User: The target is a pyridoxamine 5'-phosphate oxidase family protein from the Rhizobium/Agrobacterium group.

Target sequence: MTDRESREVVAHQNVGHLACVRDNRPYVVPVHYAFDGEKLYVFSLAGQKVDWMRSNPNACLQVEESGEHHRWRSVLVQGTYEELPDTSERHNERLHAWSLLQKRPLWWEPGSSTPGTDSEGKETPIFFSISIAQISGRELVGS

Starting minibinder: MSRSDRSSFYLLWKARDGSFAAYFRVEGDRVTVTLKFAPGVTERQKRRYRRQAERVARWLARIQPYLRH

Co-folded model of the target and the binder:
């Protein structure tokens, strides 16, 4: 598959399997994501994938697509984890991720605080991106 | 035994003026969104915030299986 064809699969899907690594041990879980043509974005809670990717940002995402007429495509994204904290530096990218993930153009509240502000001792949700270092795909045409 | 303390309870967002906060909780396969309003918030403002929160809650319920890994 071409780079363009592989990116099309990623753009058409919203669930993939994300692999991360710590201490030479793999961990793989499904994630819901959004893709803007350049980066993948994920909304997550605290957990093992985030802990591991904070320690080693190398990540791999497998995305597959089953089509009609016995078509099947599988794409592998090798990329880098980057957390999007609630800071002035990351504010616009965080809003962009939020809009993409909700499939809505707006995070709109006059005078609102951003999601993920820590207060009252509660945990905050996590936004992160996966930038693409390499992308490749395979397709199978059904017999 | 603190079952309520074991639930994941997260700040979803919060107005800068302190008039509003939204929280969500995951309990097994259920997502609950809770709103808190400051004193003096009007019923019109509350209805506006509730509508926004309902849209976000429906989205969270769709993606809830992917959040807790």
């Amino acid at each position: 598959m071409t780079d363009r064809e592989s990116r099309e699969v990623v753009a058409h899907q919203n669930v993939g399997h994300l692999a991360c690594v710590r201490d030479n041990r793999p961990y793989v879980v499904p994630v819901h994501y959004a893709f803007d043509g350049e980066k993948l974005y994920v909304f997550s809670l605290a957990g093992q994938k985030v802990d591991w990717m904070r320690s080693n940002p190398n990540a791999c995402l497998q995305v597959e697509e089953s089509g009609e007429h016995h078509r099947w495509r599988s794409v592998l994204v090798q990329g880098t984890y980057e957390e999007l904290p609630d800071t002035s530096e990351r504010h616009n990218e965080r809003l962009h991720a939020w809009s993409l993930l909700q499939k809505r153009p707006l995070w709109w509240e006059p005078g609102s605080s951003t999601p993920g502000t820590d207060s009252e001792g509660k945990e905050t949700p996590i936004f992160f991106s996966i930038s693409i270092a390499q992308i490749s795909g395979r397709e199978l045409v059904g017999s | 035994m603190s079952r309520s303390d074991r639930s994941s309870f997260y700040l979803l967002w919060k107005a800068r003026d302190g008039s509003f906060a939204a929280y969500f909780r995951v309990e097994g396969d259920r997502v609950t969104v809770t709103l808190k309003f400051a004193p003096g918030v009007t019923e019109r403002q509350k209805r506006r915030y509730r509508r926004q929160a309902e849209r976000v809650a429906r989205w969270l319920a769709r993606i809830q299986p992917y959040l807790r890994h």

Advisor: All structures and binding outcomes here are computed, not measured.

User: What does the binder swap Arg48Tyr do? Arg48, in helix 2, has no steady target contact.

Advisor: The predicted effect is neutral, so the starting design remains the current lead. Tyr48 rests on target Trp107 and hydrogen-bonds to its backbone, without evident benefit.

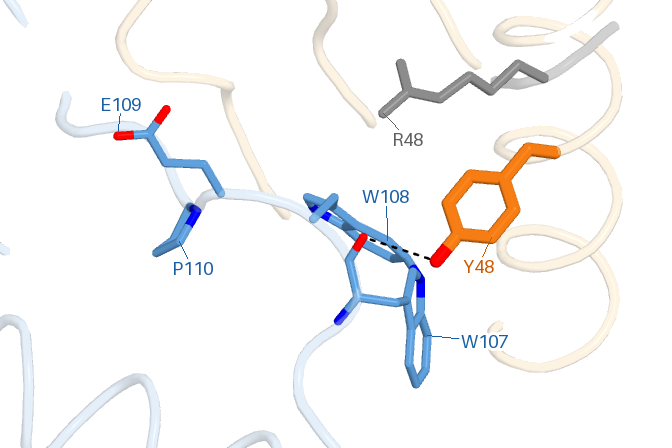
Arg48Tyr, with the old side chain gray, the new one orange, and target Trp107 through Pro110 blue. Only one of the repeated predictions is pictured each time, with dashes for its possible hydrogen bonds; only those that persist from model to model count as bonds in the text.

User: And Phe9Ile/Arg68His? These loop residues touch target Lys122 and Leu45, respectively.

Advisor: Predicted binding is about the same, and neither swap is kept. Ile9 trades its packing for a backbone hydrogen bond with target Glu123, while His68 still meets Leu45.

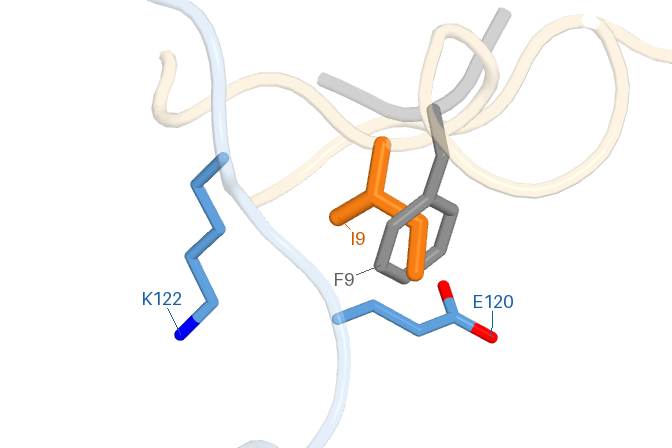
Phe9Ile beside target Glu120 and Lys122.

User: What about Trp13Ala/Ala21Arg? Trp13, in strand 1, lies against target Trp107 and Ser112; Ala21, in strand 2, has no lasting contact.

Advisor: This mutant is predicted to bind better and becomes the current lead. The binder shifts, bringing Ala13 against target Trp108, while Arg21 finds no steady partner. Removing bulk may allow a better fit, though neither swap is tested alone.

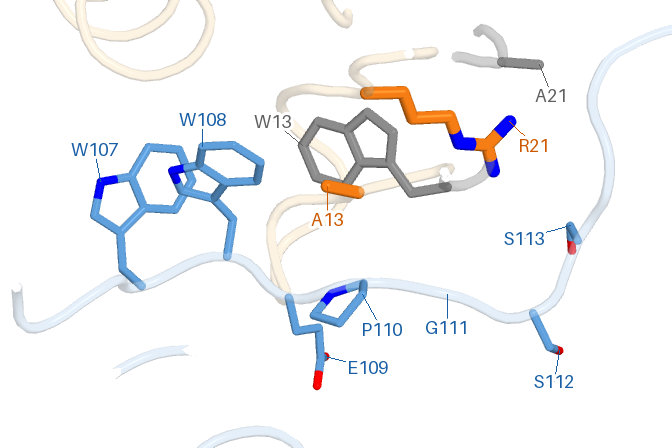
Trp13Ala/Ala21Arg along target Trp107 through Ser113.

User: How about Lys14Leu/Arg16Ile/Tyr49Val/Arg62Gly? Lys14 pairs backbones with target Glu109, Tyr49 touches target Trp107, Arg16 grazes both, and Arg62 grazes target His32.

Advisor: It is expected to be a far weaker binder and is dropped. It cannot be placed reliably on the target, so contacts cannot explain the loss.

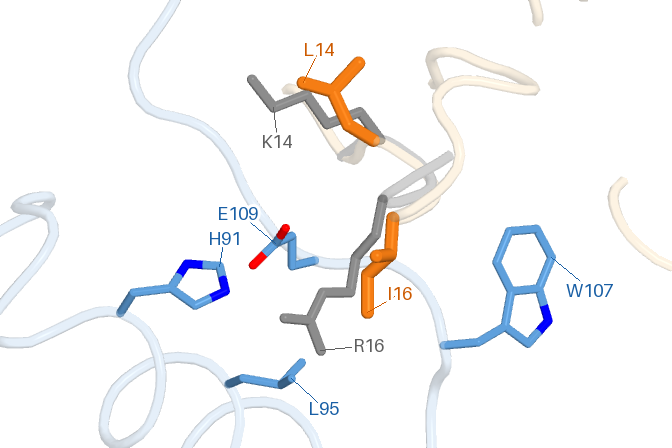
Arg16Ile and Lys14Leu overlaid on the earlier pose, near target His91, Leu95, Trp107 and Glu109.

User: What does His69Asn do? This terminal residue touches target Val29, and its backbone bonds to target Tyr27, Gln48 and Lys49.

Advisor: The swap is computed to be favorable and is kept. Asn69 retains Val29 and adds hydrogen bonds to target Lys49 and the Pro30 backbone. Its compact amide probably suits these polar partners better than a ring.

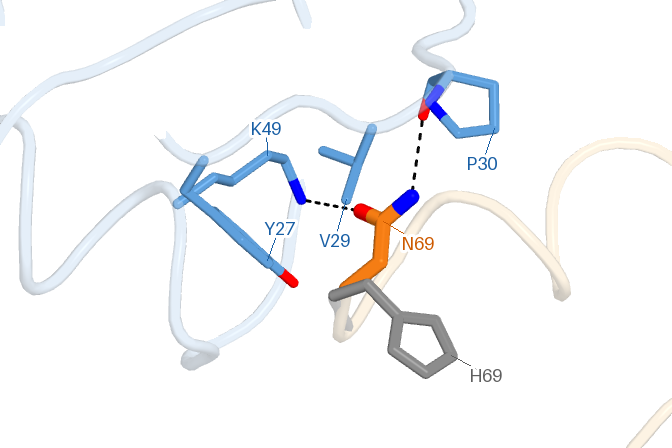
His69Asn among target Tyr27, Val29, Pro30 and Lys49.

User: And Ala15Pro/Ile63Gln? Loop residue Ala15 touches target Trp107; Ile63, in helix 2, meets target His32 and Phe43.

Advisor: Predicted binding is essentially unchanged, so the current lead stays. Pro15 also reaches target Trp108. Gln63 leaves Phe43 but hydrogen-bonds to His32, perhaps an even trade.

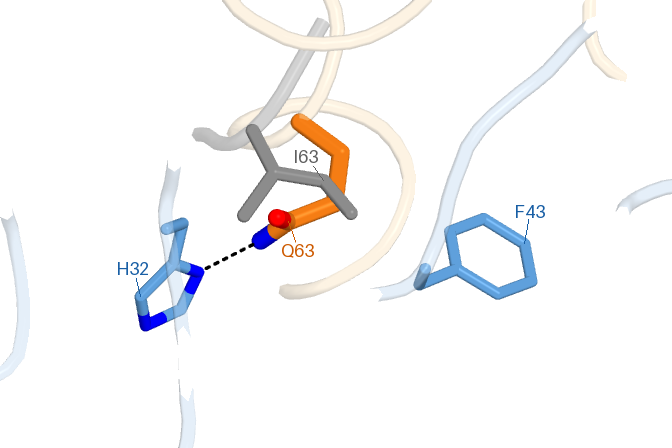
Ile63Gln beside target His32 and Phe43.

User: What about Ala13Gly/Phe24Val/Arg48Met/Arg55Ala? Ala13 and Phe24 contact target Trp108, Arg48 brushes target Trp107, and Arg55 sits near the like-charged target Arg104.

Advisor: The combination is computed to be neutral and is not kept. Gly13 and Val24 lose their packing, while Met48 settles on Trp107. That gain and the removal of repulsion at position 55 may offset the losses.

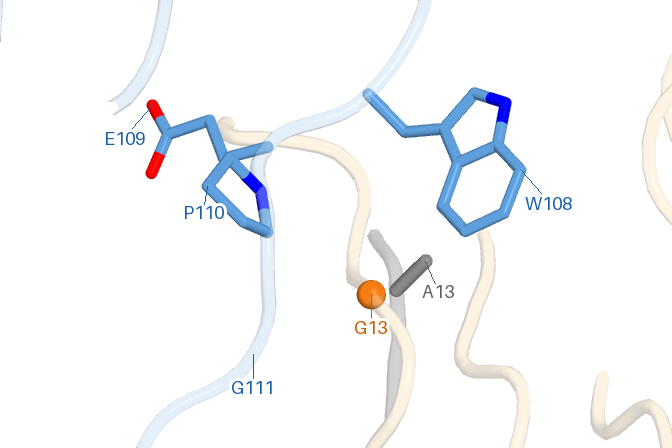
Ala13Gly near target Trp108 through Gly111.

User: How does Ala13Val/Arg48Met/Trp59Glu/Arg68Leu fare? Ala13 and Arg48 sit as before. Trp59, in helix 2, nestles among target His32, Phe43, Trp98, Leu101 and Gln102; Arg68 salt-bridges target Glu123.

Advisor: It is predicted to bind far worse and is discarded. Val13 adds contact with Trp98, but Glu59 and Met48 have no steady partners, and the salt bridge disappears. Putting a charge in place of tryptophan at a largely hydrophobic patch is the likeliest cause, though it is not isolated.

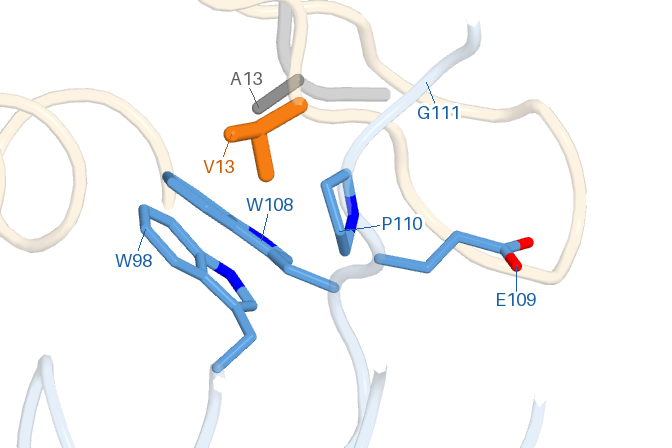
Ala13Val near target Trp98 and Trp108 through Gly111.

User: And Asp5Ser/Gln52Arg? Asp5, in helix 1, has no steady contact; Gln52, in helix 2, touches target Trp107 and hydrogen-bonds to Trp108.

Advisor: Little change in binding is expected, and the current lead stands. Ser5 stays unengaged. Arg52 loses the hydrogen bond but lies against both rings, which may suffice.

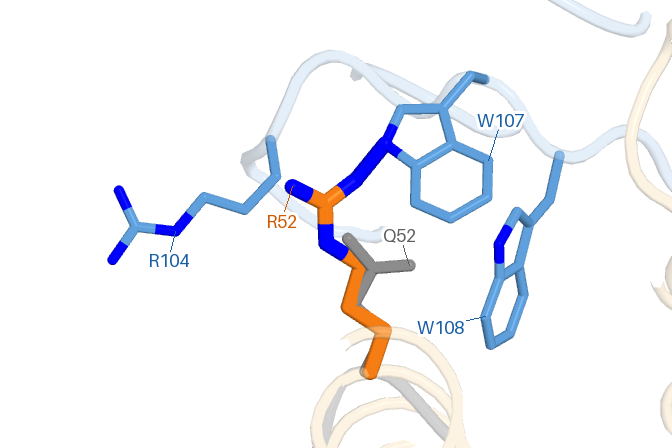
Gln52Arg beside target Arg104, Trp107 and Trp108.

User: What about Ala13Lys/Arg48Ile? Ala13 rests on target Trp108, and Arg48 skims target Trp107.

Advisor: The predicted effect is negative, so both are dropped. Lys13 reaches target Trp98 as well, Ile48 has no steady contact, and binder Ala15 and Phe20 lose Trp107. Position 13 seems to prefer small residues, although it never changes alone.

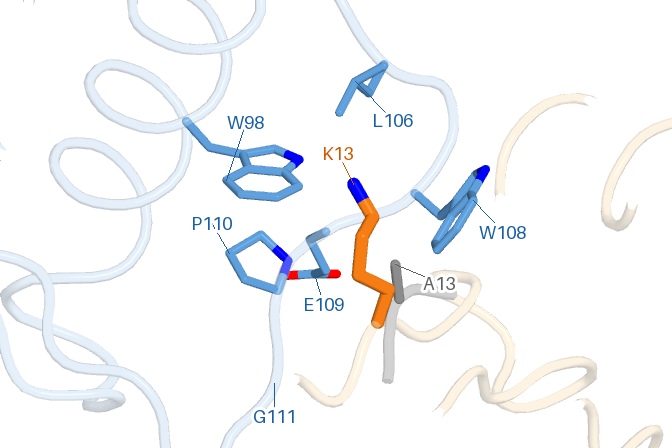
Ala13Lys near target Trp98, Leu106 and Trp108.

User: What does Leu11Pro do? Leu11, in strand 1, contacts target Phe43 and Trp98.

Advisor: It is predicted to strengthen binding and joins the current lead. Pro11 instead meets target loop residues Gly111, Ser112, Ser119, Thr124 and Pro125, while binder Tyr10 gains target Leu45, Glu123 and Pro125. Proline's constrained backbone may shape the strand to fit this loop.

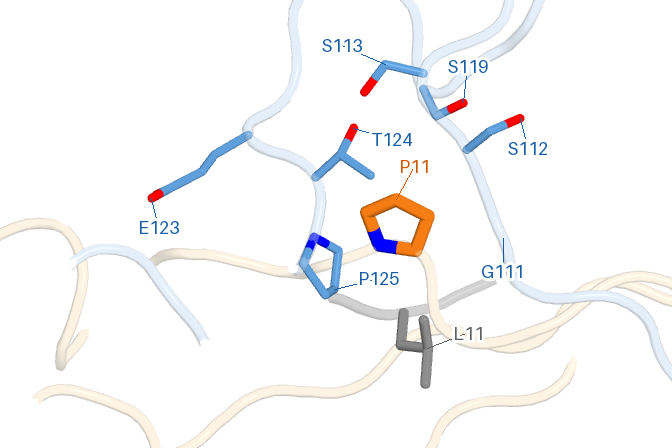
Leu11Pro among target Gly111, Ser112, Ser119, Thr124 and Pro125.

User: And Asn69Glu? Asn69 touches target Val29 and hydrogen-bonds to target Pro30 and Lys49.

Advisor: This mutant is expected to be a weaker binder, so Asn69 stays. Glu69 reverts to histidine's contacts, with no salt bridge to Lys49. Glutamate cannot donate a side-chain hydrogen bond to Pro30's carbonyl, which probably matters.

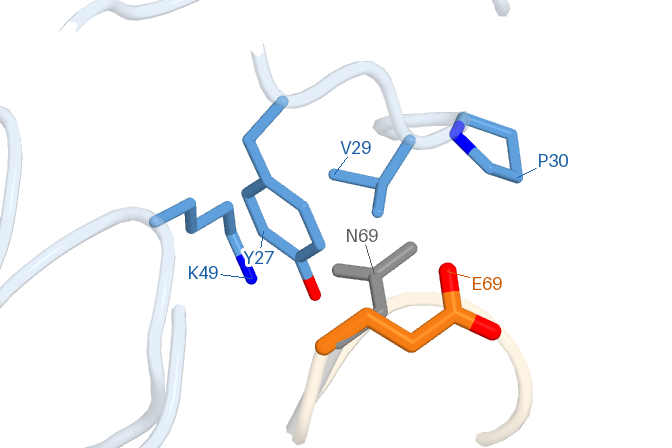
Asn69Glu among target Tyr27, Val29, Pro30 and Lys49.

User: How about Met1Gln/Tyr10Ile/Lys14Arg/Gln52Asp? Met1 has no steady partner, and Tyr10 touches target Leu45, Glu123 and Pro125. Lys14 hydrogen-bonds to target Glu109 and Ser112, and Gln52 to target Trp107 and Trp108.

Advisor: The predicted effect is positive, and all four carry forward. Ile10 adds target Thr124, Arg14 bonds to the backbones of Glu109 and Ser112, and Asp52 bonds to Trp107 while touching Trp108. Gln1 stays free, and binder Leu12 gains target Phe43. Closer packing may help, but no single swap can be credited.

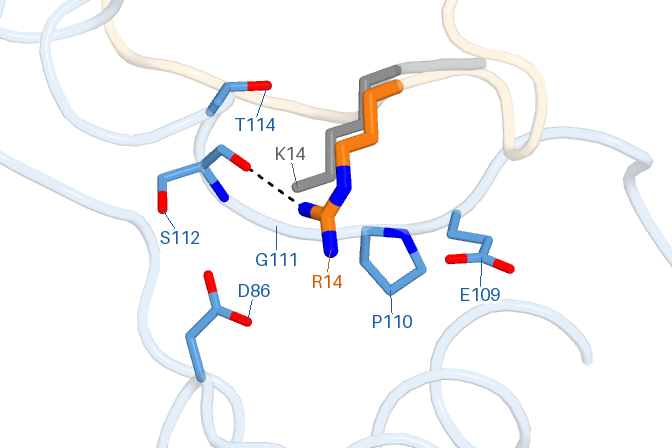
Lys14Arg near target Asp86, Glu109 and Ser112.

User: What about Ala22Arg/Phe24Leu/Val56Leu/Ile63Thr? Ala22 in strand 2 and Val56 in helix 2 touch target Trp108, Phe24 meets target Phe43 and Leu45, and Ile63 meets target His32.

Advisor: The set is computed to be strongly unfavorable and is dropped. Leu24 disengages, Arg22 and Thr63 keep the old partners, and Leu56 adds target Trp98. Since positions 24 and 63 tolerate other swaps in earlier mutants, crowding around Trp108 is a plausible cause.

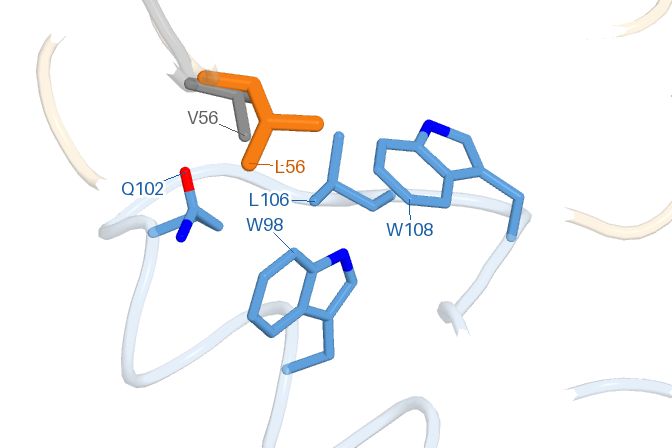
Val56Leu near target Trp98, Gln102, Leu106 and Trp108.

User: And Leu67Tyr? Leu67, in helix 2, lies against target Phe43, Ser44 and Leu45, with backbone hydrogen bonds to the latter two.

Advisor: It is predicted to weaken binding greatly, so leucine stays. Tyr67 touches the same residues but loses the Ser44 bond, and binder Phe24 loses Leu45. The larger ring may not fit this snug site.

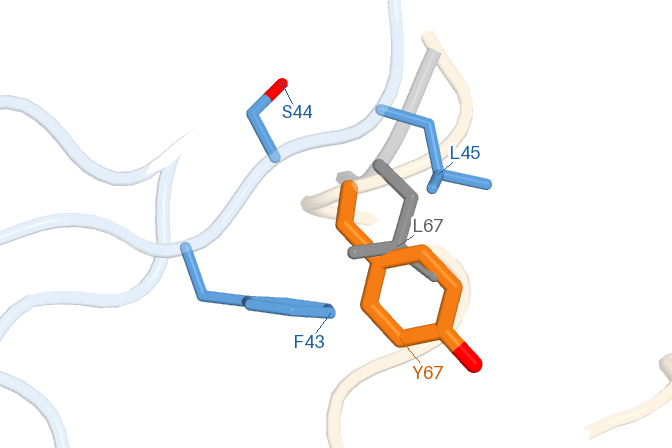
Leu67Tyr against target Phe43, Ser44 and Leu45.

User: How does Tyr23Asn/Asp52Lys/Arg55Glu/Arg62Pro fare? Tyr23 grazes target Ser113 and Thr117, Asp52 bonds to target Trp107, Arg55 touches target Arg104, and Arg62 brushes target His32.

Advisor: It is predicted to bind worse and is not kept. Glu55 gains a salt bridge with Arg104, but Lys52 loses the hydrogen bond, Asn23 and Pro62 lack steady contacts, and binder Ile10 leaves target Glu123 through Pro125. Proline may also distort helix 2.

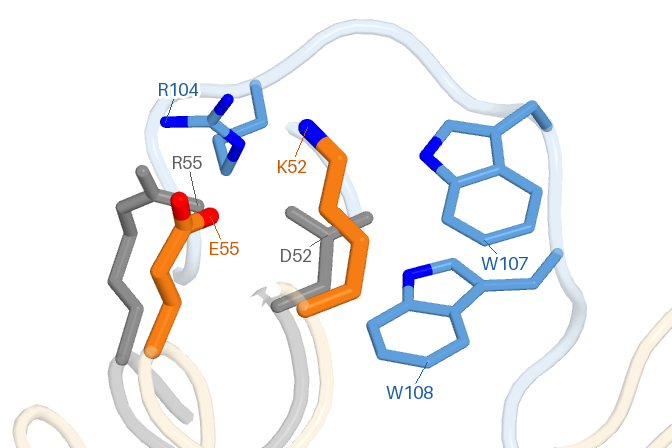
Asp52Lys and Arg55Glu beside target Arg104, Trp107 and Trp108.

User: What about Ile10Ala/Arg55Gln? Ile10 contacts target Leu45 and Glu123 through Pro125; Arg55 adjoins target Arg104.

Advisor: The pair is computed to be unfavorable, and the current lead holds. Gln55 hydrogen-bonds to Arg104, but Ala10 makes only a backbone bond with Glu123. The lost packing probably outweighs any relief of repulsion.

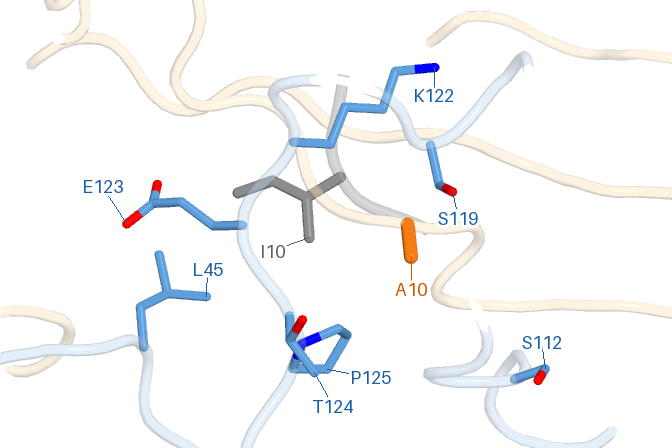
Ile10Ala near target Leu45 and Lys122 through Pro125.

User: And Leu12Trp? Leu12, in strand 1, touches target Phe43 and Trp98 and pairs backbones with target Gly111.

Advisor: The predicted effect is strongly negative, so Leu12 stays. Trp12 holds on to Gly111 but loses both aromatic partners, suggesting it is too large for leucine's space.

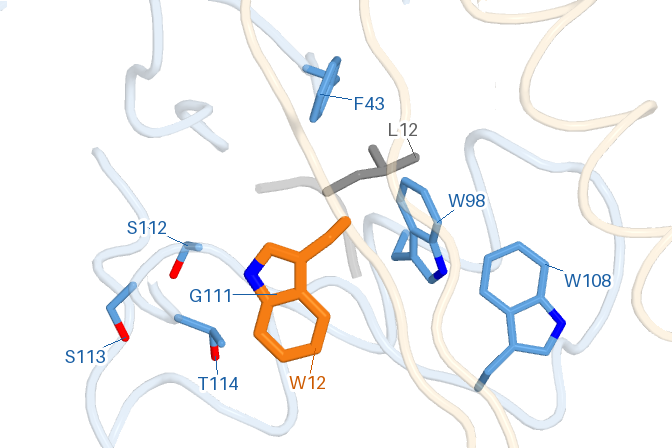
Leu12Trp near target Phe43, Trp98, Trp108 and Gly111.

User: Which design is best overall?

Advisor: The one carrying Met1Gln/Tyr10Ile/Leu11Pro/Trp13Ala/Lys14Arg/Ala21Arg/Gln52Asp/His69Asn. It is predicted to bind far better than the start, with a confidently modelled interface.

Final sequence: QSRSDRSSFIPLARARDGSFRAYFRVEGDRVTVTLKFAPGVTERQKRRYRRDAERVARWLARIQPYLRN

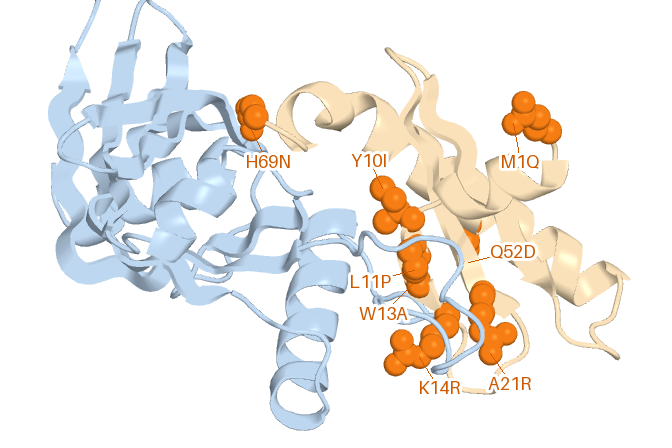
The final complex, with the target pale blue, the binder pale orange, and changed side chains as orange spheres.

User: What does this target want from a binder?

Advisor: The predictions favor closely fitted hydrophobic side chains around target Phe43, Leu45 and Trp98: binder Leu12, Leu67 and probably Trp59 and Ile10. They favor proline at binder position 11 beside target Ser112, and an amide at 69 to bond with target Pro30 and Lys49. Less certainly, since these swaps come in groups, they favor a small residue at binder position 13 against target Trp108, with binder Arg14 and Asp52 hydrogen-bonding to the same loop.

They disfavor bulky aromatics at binder positions 12 and 67, glutamate at 69, and probably charge at 59 or crowding around target Trp108. Extra contact alone, as at binder position 48, need not improve predicted binding.